# Tuning a nanobody against a Ruegeria Rap1a domain protein

An isoleucine on a helix lay at the heart of the target site, with hydrophobic and acidic side chains close around it. The target was a Rap1a immunity protein domain-containing protein from Ruegeria, possibly just one domain of it, and the binder was a 125-residue nanobody. All structures and binding outcomes here were predicted by computer, and none was measured in an experiment.

Target sequence: MRWGSAAAGLLMLVLATPGMVQPAHSGTGLTTGEYKATCALTDDGVPDFCVGYVQAVIDFASITGRACIPDGMPADDVSIVVEAATFDKIGTPGFPSSQPAVTMVLAAINSLFPCDR

Starting nanobody: QVQLVESGGGSVQAGGSLRLSCAASGTIRDIYAMGWFRQAPGKEREGVAALFTFDGSTYYADSVKGRFTVSLDNAKNTVYLQMNSLKPEDTALYYCAAAERLSRRPLSPGKYDYWGQGTQVTVSA

Residues are numbered sequentially along each chain, without an antibody numbering scheme. The target's central Ile80 met the nanobody's Phe52, in the binding loop CDR2, and Leu102 and Arg104, in CDR3. Each mutant was built on and compared with the parent sequence, meaning the best design up to that point.

## The hydrophobic surface around target Ile80 and Val81

The first mutant combined F54Y with R104W, and its predicted affinity was far lower. In the parent sequence, Phe54 of CDR2 lay against the target's Met73, Val81, Leu112 and Phe113. Arg104 stretched along target Leu41, Val46, Val51 and Ile80 and formed a salt bridge, a pairing of opposite charges, with Glu83. Tyrosine brought a hydroxyl to a greasy patch and tryptophan removed the charge. Either could explain why the mutant had no reliable placement on the target.

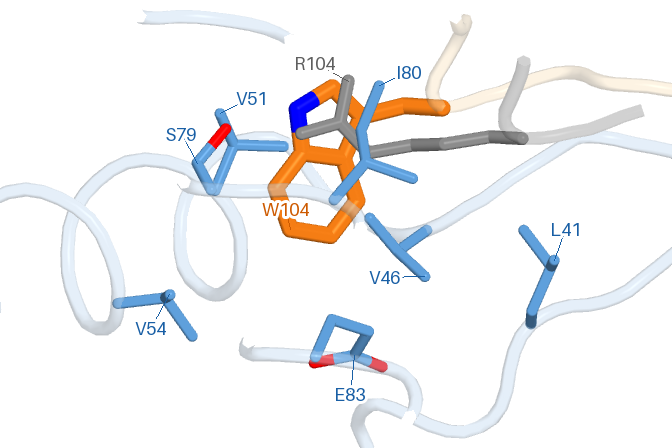
R104W near target Leu41, Val46, Ile80 and Glu83, with the old side chain in gray, the new one in orange and target residues in blue. Each close-up shows one of several predicted models, with close polar atoms joined by dashes; only those that persist from model to model count as bonds in the text.

With L102H alone, the modelled interaction became much weaker. Leu102 of CDR3 had nestled against target Asp77, Ile80 and Val81 while its backbone hydrogen-bonded to Asp77. Histidine is flat and more polar, so it probably fitted this surface poorly and may have displaced the backbone too.

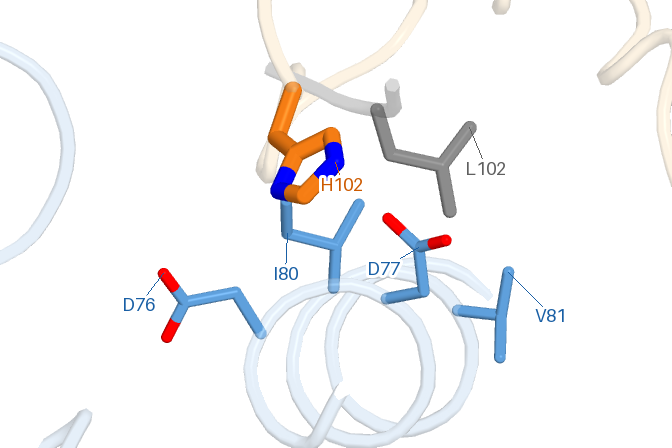
L102H beside target Asp76, Asp77, Ile80 and Val81.

Pairing F54G with S103N brought a large predicted loss. Glycine left no side chain to cover the target patch around Met73, while asparagine enlarged a CDR3 residue that had only grazed target Ile80. No convincing complex emerged, and the two effects could not be separated.

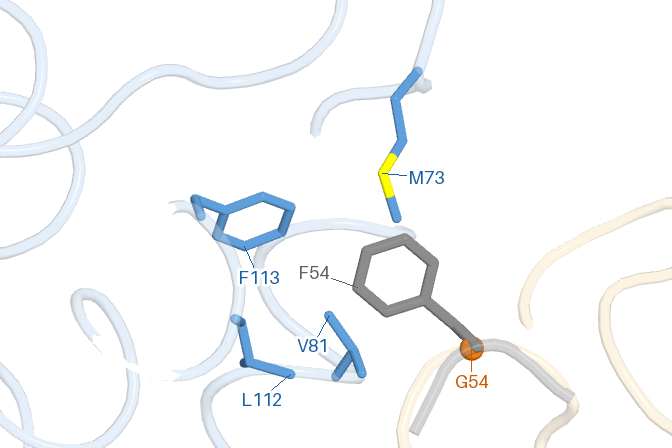
F54G, overlaid on the parent sequence's pose, with target Met73, Val81, Leu112 and Phe113.

S103L made the nanobody far less likely to bind, by the model. Leucine might seem a natural neighbour for target Ile80, but the mutant's position on the target became uncertain. Serine's faint contact did not explain this; perhaps its small size or its hydroxyl helped CDR3 hold its shape.

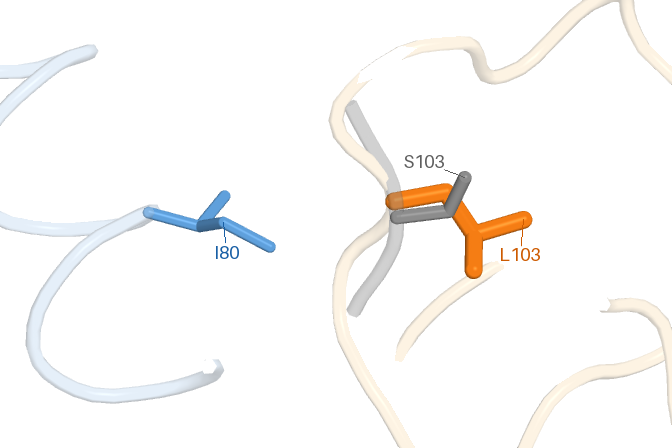
S103L next to target Ile80.

## The acidic target residues Asp77 and Glu83

Under E100N and R104H, the modelled interface deteriorated sharply. Glu100 of CDR3 had only brushed target Asp77, so neutralising it might have eased repulsion. Histidine, however, is shorter than arginine and mostly uncharged, making it an unlikely partner for target Glu83. That was a plausible cause, though neither edit was tested alone.

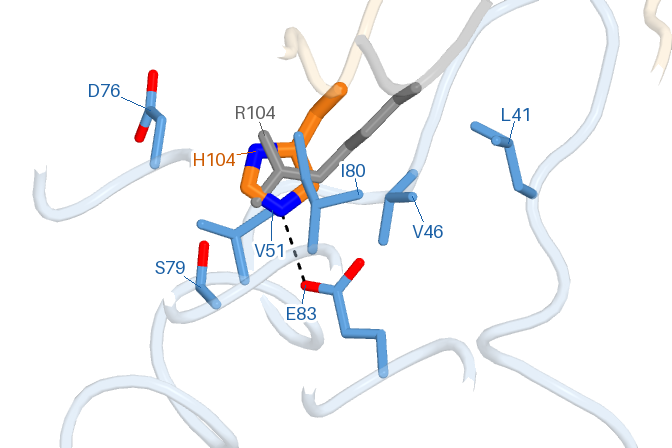
R104H among target Leu41, Val46, Val51, Ile80 and Glu83.

Predicted affinity fell steeply with the single edit R101T. Arg101 of CDR3 had rested on target Pro74 and Asp77 and made a salt bridge with the latter. Threonine has neither the reach nor the charge, which probably explains why the model no longer settled on a binding arrangement.

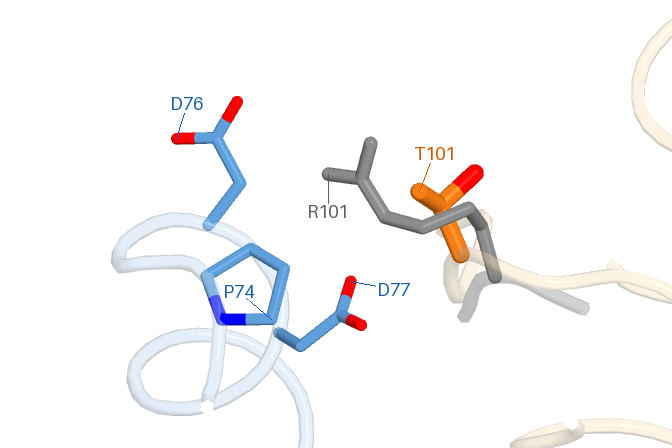
R101T facing target Pro74, Asp76 and Asp77.

The mutant carrying Y59P and R104E suffered a large predicted loss. Tyr59 of CDR2 had made only glancing contact with target Leu41 and Ala84, but proline could have distorted the backbone there. Glutamate put a negative charge where arginine had paired with target Glu83, potentially turning attraction into repulsion.

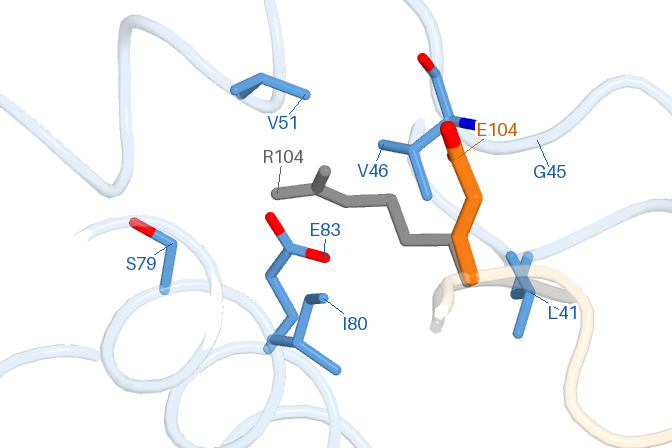
R104E, superimposed on the parent sequence's pose, with target Leu41, Val46, Ile80 and Glu83.

For S103I, the modelled interaction was much weaker. As with leucine, a larger hydrophobic residue beside target Ile80 yielded no trustworthy complex. All the replacements for Ser103 were bulkier than serine, which suggested limited room in the loop, although the contacts did not show the cause.

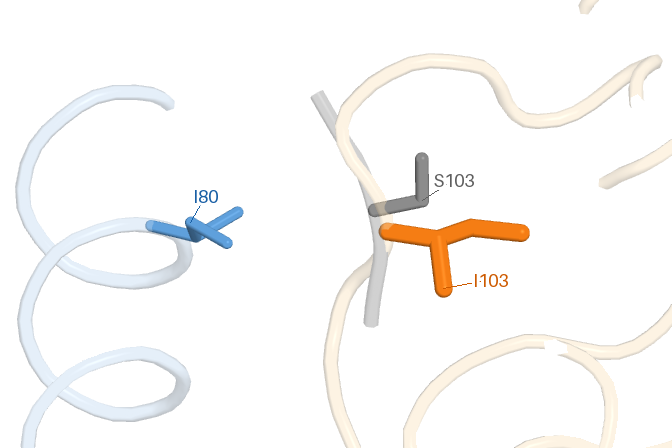
S103I alongside target Ile80.

## The Met73 patch and the neighbouring CDR3 contacts

R29S together with F54E gave far lower predicted affinity. Arg29 of CDR1 had no persistent contact with the target, whereas Phe54 covered the patch around target Met73. Burying a carboxylate against hydrophobic residues is costly, so F54E was the likelier cause, but an indirect role for Arg29 remained possible.

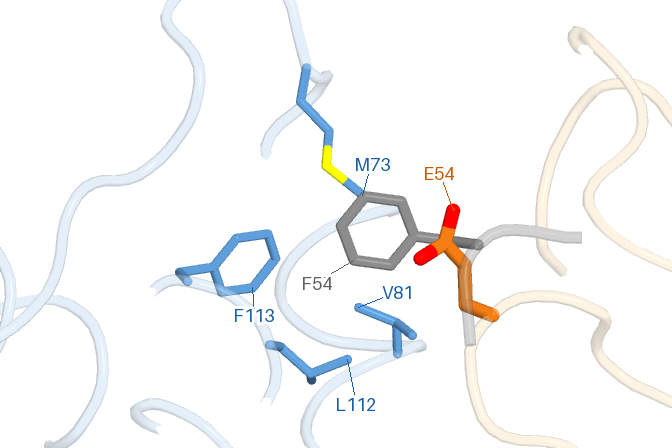
F54E against target Met73, Val81, Leu112 and Phe113.

F54I and R104N left the nanobody much less likely to bind, by the model. Isoleucine kept binder position 54 hydrophobic, though with a branch close to the backbone. Asparagine offered neither arginine's long stalk for target Ile80 nor its charge for Glu83. This pairing could not reveal whether isoleucine itself was tolerated.

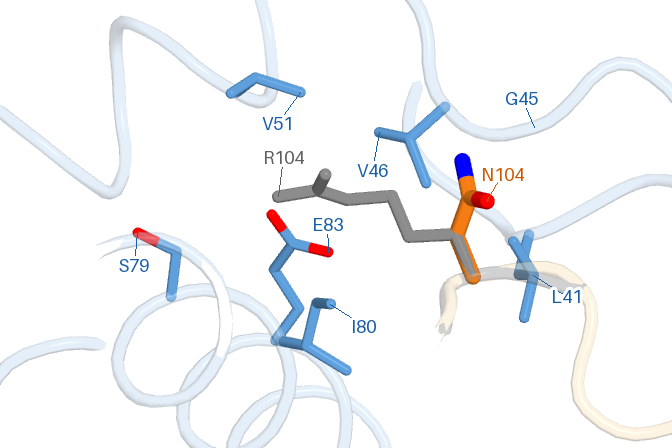
R104N, placed on the parent sequence's pose, with target Leu41, Val46, Ile80 and Glu83.

The modelled interface deteriorated greatly with R101P. Like threonine, proline could not form the salt bridge to target Asp77. It also restricts the backbone, here directly beside the nanobody's Leu102. Both substitutions were consistent with a need for a long, positive side chain.

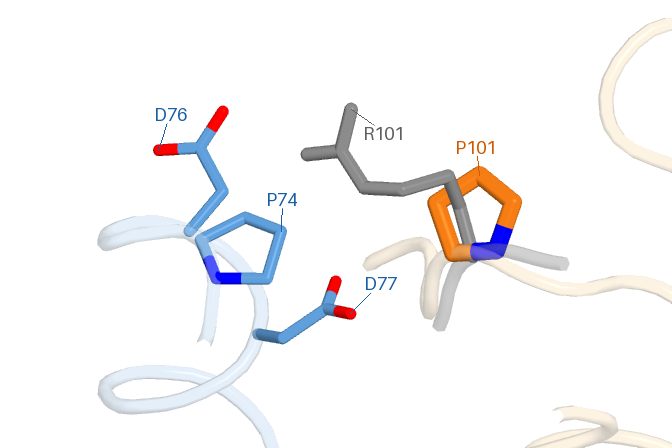
R101P near target Pro74, Asp76 and Asp77.

A large predicted loss followed F54Y with R104F. Tyrosine again added a hydroxyl near the target's Met73 patch, and phenylalanine could offer hydrophobic contact to target Leu41 and Val46 but no charge for Glu83. Every mutant lacking Arg104 had lost a well-defined complex, yet each carried a second edit, so the case for arginine remained circumstantial.

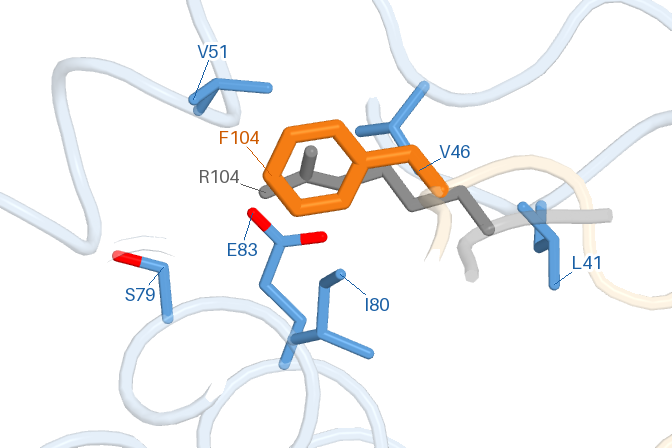
R104F amid target Leu41, Val46, Val51, Ile80 and Glu83.

## The edges of the site

R105N by itself lowered predicted affinity drastically. Arg105 of CDR3 had hydrogen-bonded to the backbone of Asp43, in an acidic target loop. Asparagine can also donate hydrogen bonds, but it was probably too short, and it lacked the positive charge that would suit this loop.

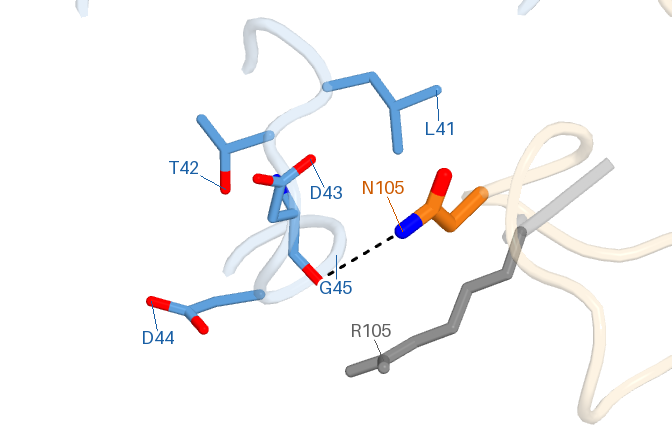
R105N by the target loop from Leu41 to Gly45.

With S57I and Y59W, both in CDR2, the modelled interaction became stronger. Ser57 had scarcely reached target Ala84, whereas Ile57 packed against Ala84, Ala85 and Asp88. Trp59 settled onto Ala84, which tyrosine had only skimmed. Alanines leave a helix surface open to larger neighbours, so fuller coverage plausibly outweighed the contacts that the nanobody's Phe54 and Asp55 lost with target Val81. Neither edit could be credited alone, and both entered the parent sequence.

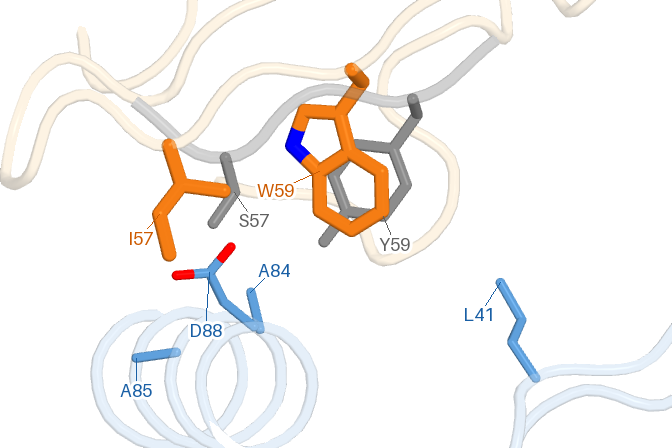
S57I and Y59W with target Leu41, Ala84, Ala85 and Asp88.

Y32K left predicted affinity essentially unchanged. Tyr32 of CDR1 had leaned on target Met73, and lysine turned instead to Asp77 and formed a salt bridge. Binder Phe54 regained target Val81, but Arg101 lost its packing against Pro74 and Asp77, and Ile57 lost Ala85. Gains and losses apparently cancelled, perhaps because Arg101 already supplied a charge partner for Asp77. The parent sequence kept Tyr32.

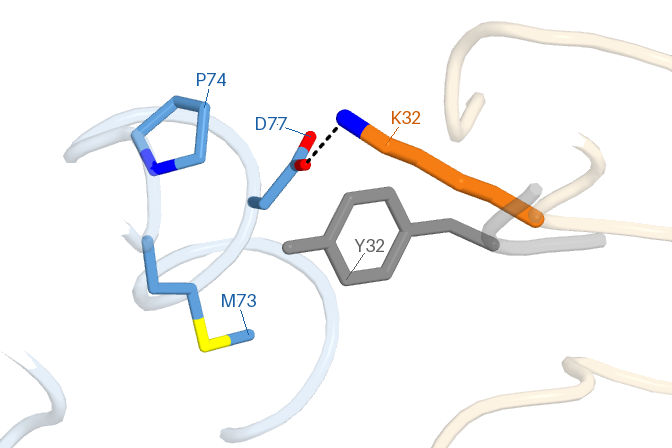
Y32K near target Met73, Pro74 and Asp77.

F54L, made alone, produced a predicted gain. In the parent sequence, Phe54 touched target Met73, Leu112 and Phe113. Leucine kept Met73, gave up Leu112 and Phe113, and recovered Val81, while binder Ile57 slipped off Ala84. A smaller, flexible hydrophobic side chain may have sat more comfortably against the helix, though the contacts alone did not predict a gain. The earlier losses involving this position had all included a second edit, so they never established a need for phenylalanine. F54L was kept.

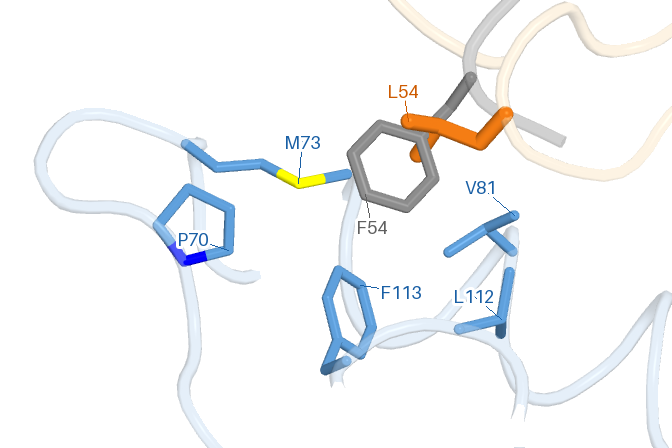
F54L with target Met73, Val81, Leu112 and Phe113.

## The whole interface

The best design carried F54L, S57I and Y59W, all in CDR2. Its predicted affinity was far higher than that of the starting nanobody, and its interface was modelled with confidence.

Final nanobody: QVQLVESGGGSVQAGGSLRLSCAASGTIRDIYAMGWFRQAPGKEREGVAALFTLDGITWYADSVKGRFTVSLDNAKNTVYLQMNSLKPEDTALYYCAAAERLSRRPLSPGKYDYWGQGTQVTVSA

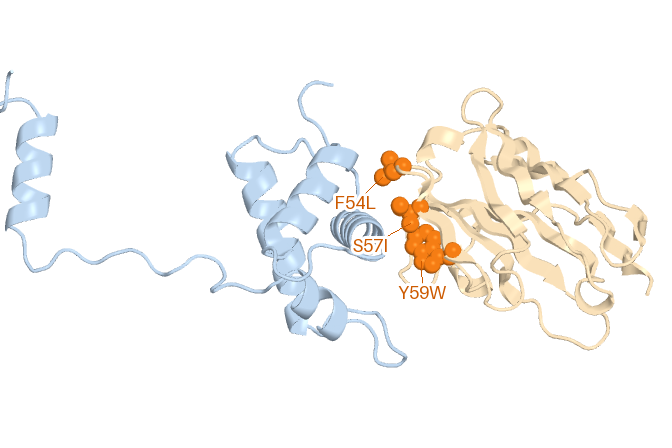
The final complex, with the target in pale blue, the nanobody in pale orange and the side chains that differ from the start as orange spheres.

The predictions favored an unchanged CDR3. That meant long, positive side chains at binder positions 101, 104 and 105: Arg101 for target Asp77, Arg104 for Glu83 and the hydrophobic surface beside it, and Arg105 for the loop backbone, at Thr42 in the final model. They also favored leucine at 102 against target Ile80 and Val81, and a small serine at 103.

In CDR2, the predictions favored hydrophobic coverage, with the untested Phe52 on target Ile80, Val81 and Ala84, leucine at 54 on Met73 and Val81, and the pair of Ile57 and Trp59 against Asp88 and Ala84. They argued against shortening or neutralising the CDR3 arginines, placing histidine at 102 or adding bulk at 103. Less certainly, they discouraged glycine or polar groups at 54, and an extra positive charge from position 32 toward target Asp77 brought no predicted benefit.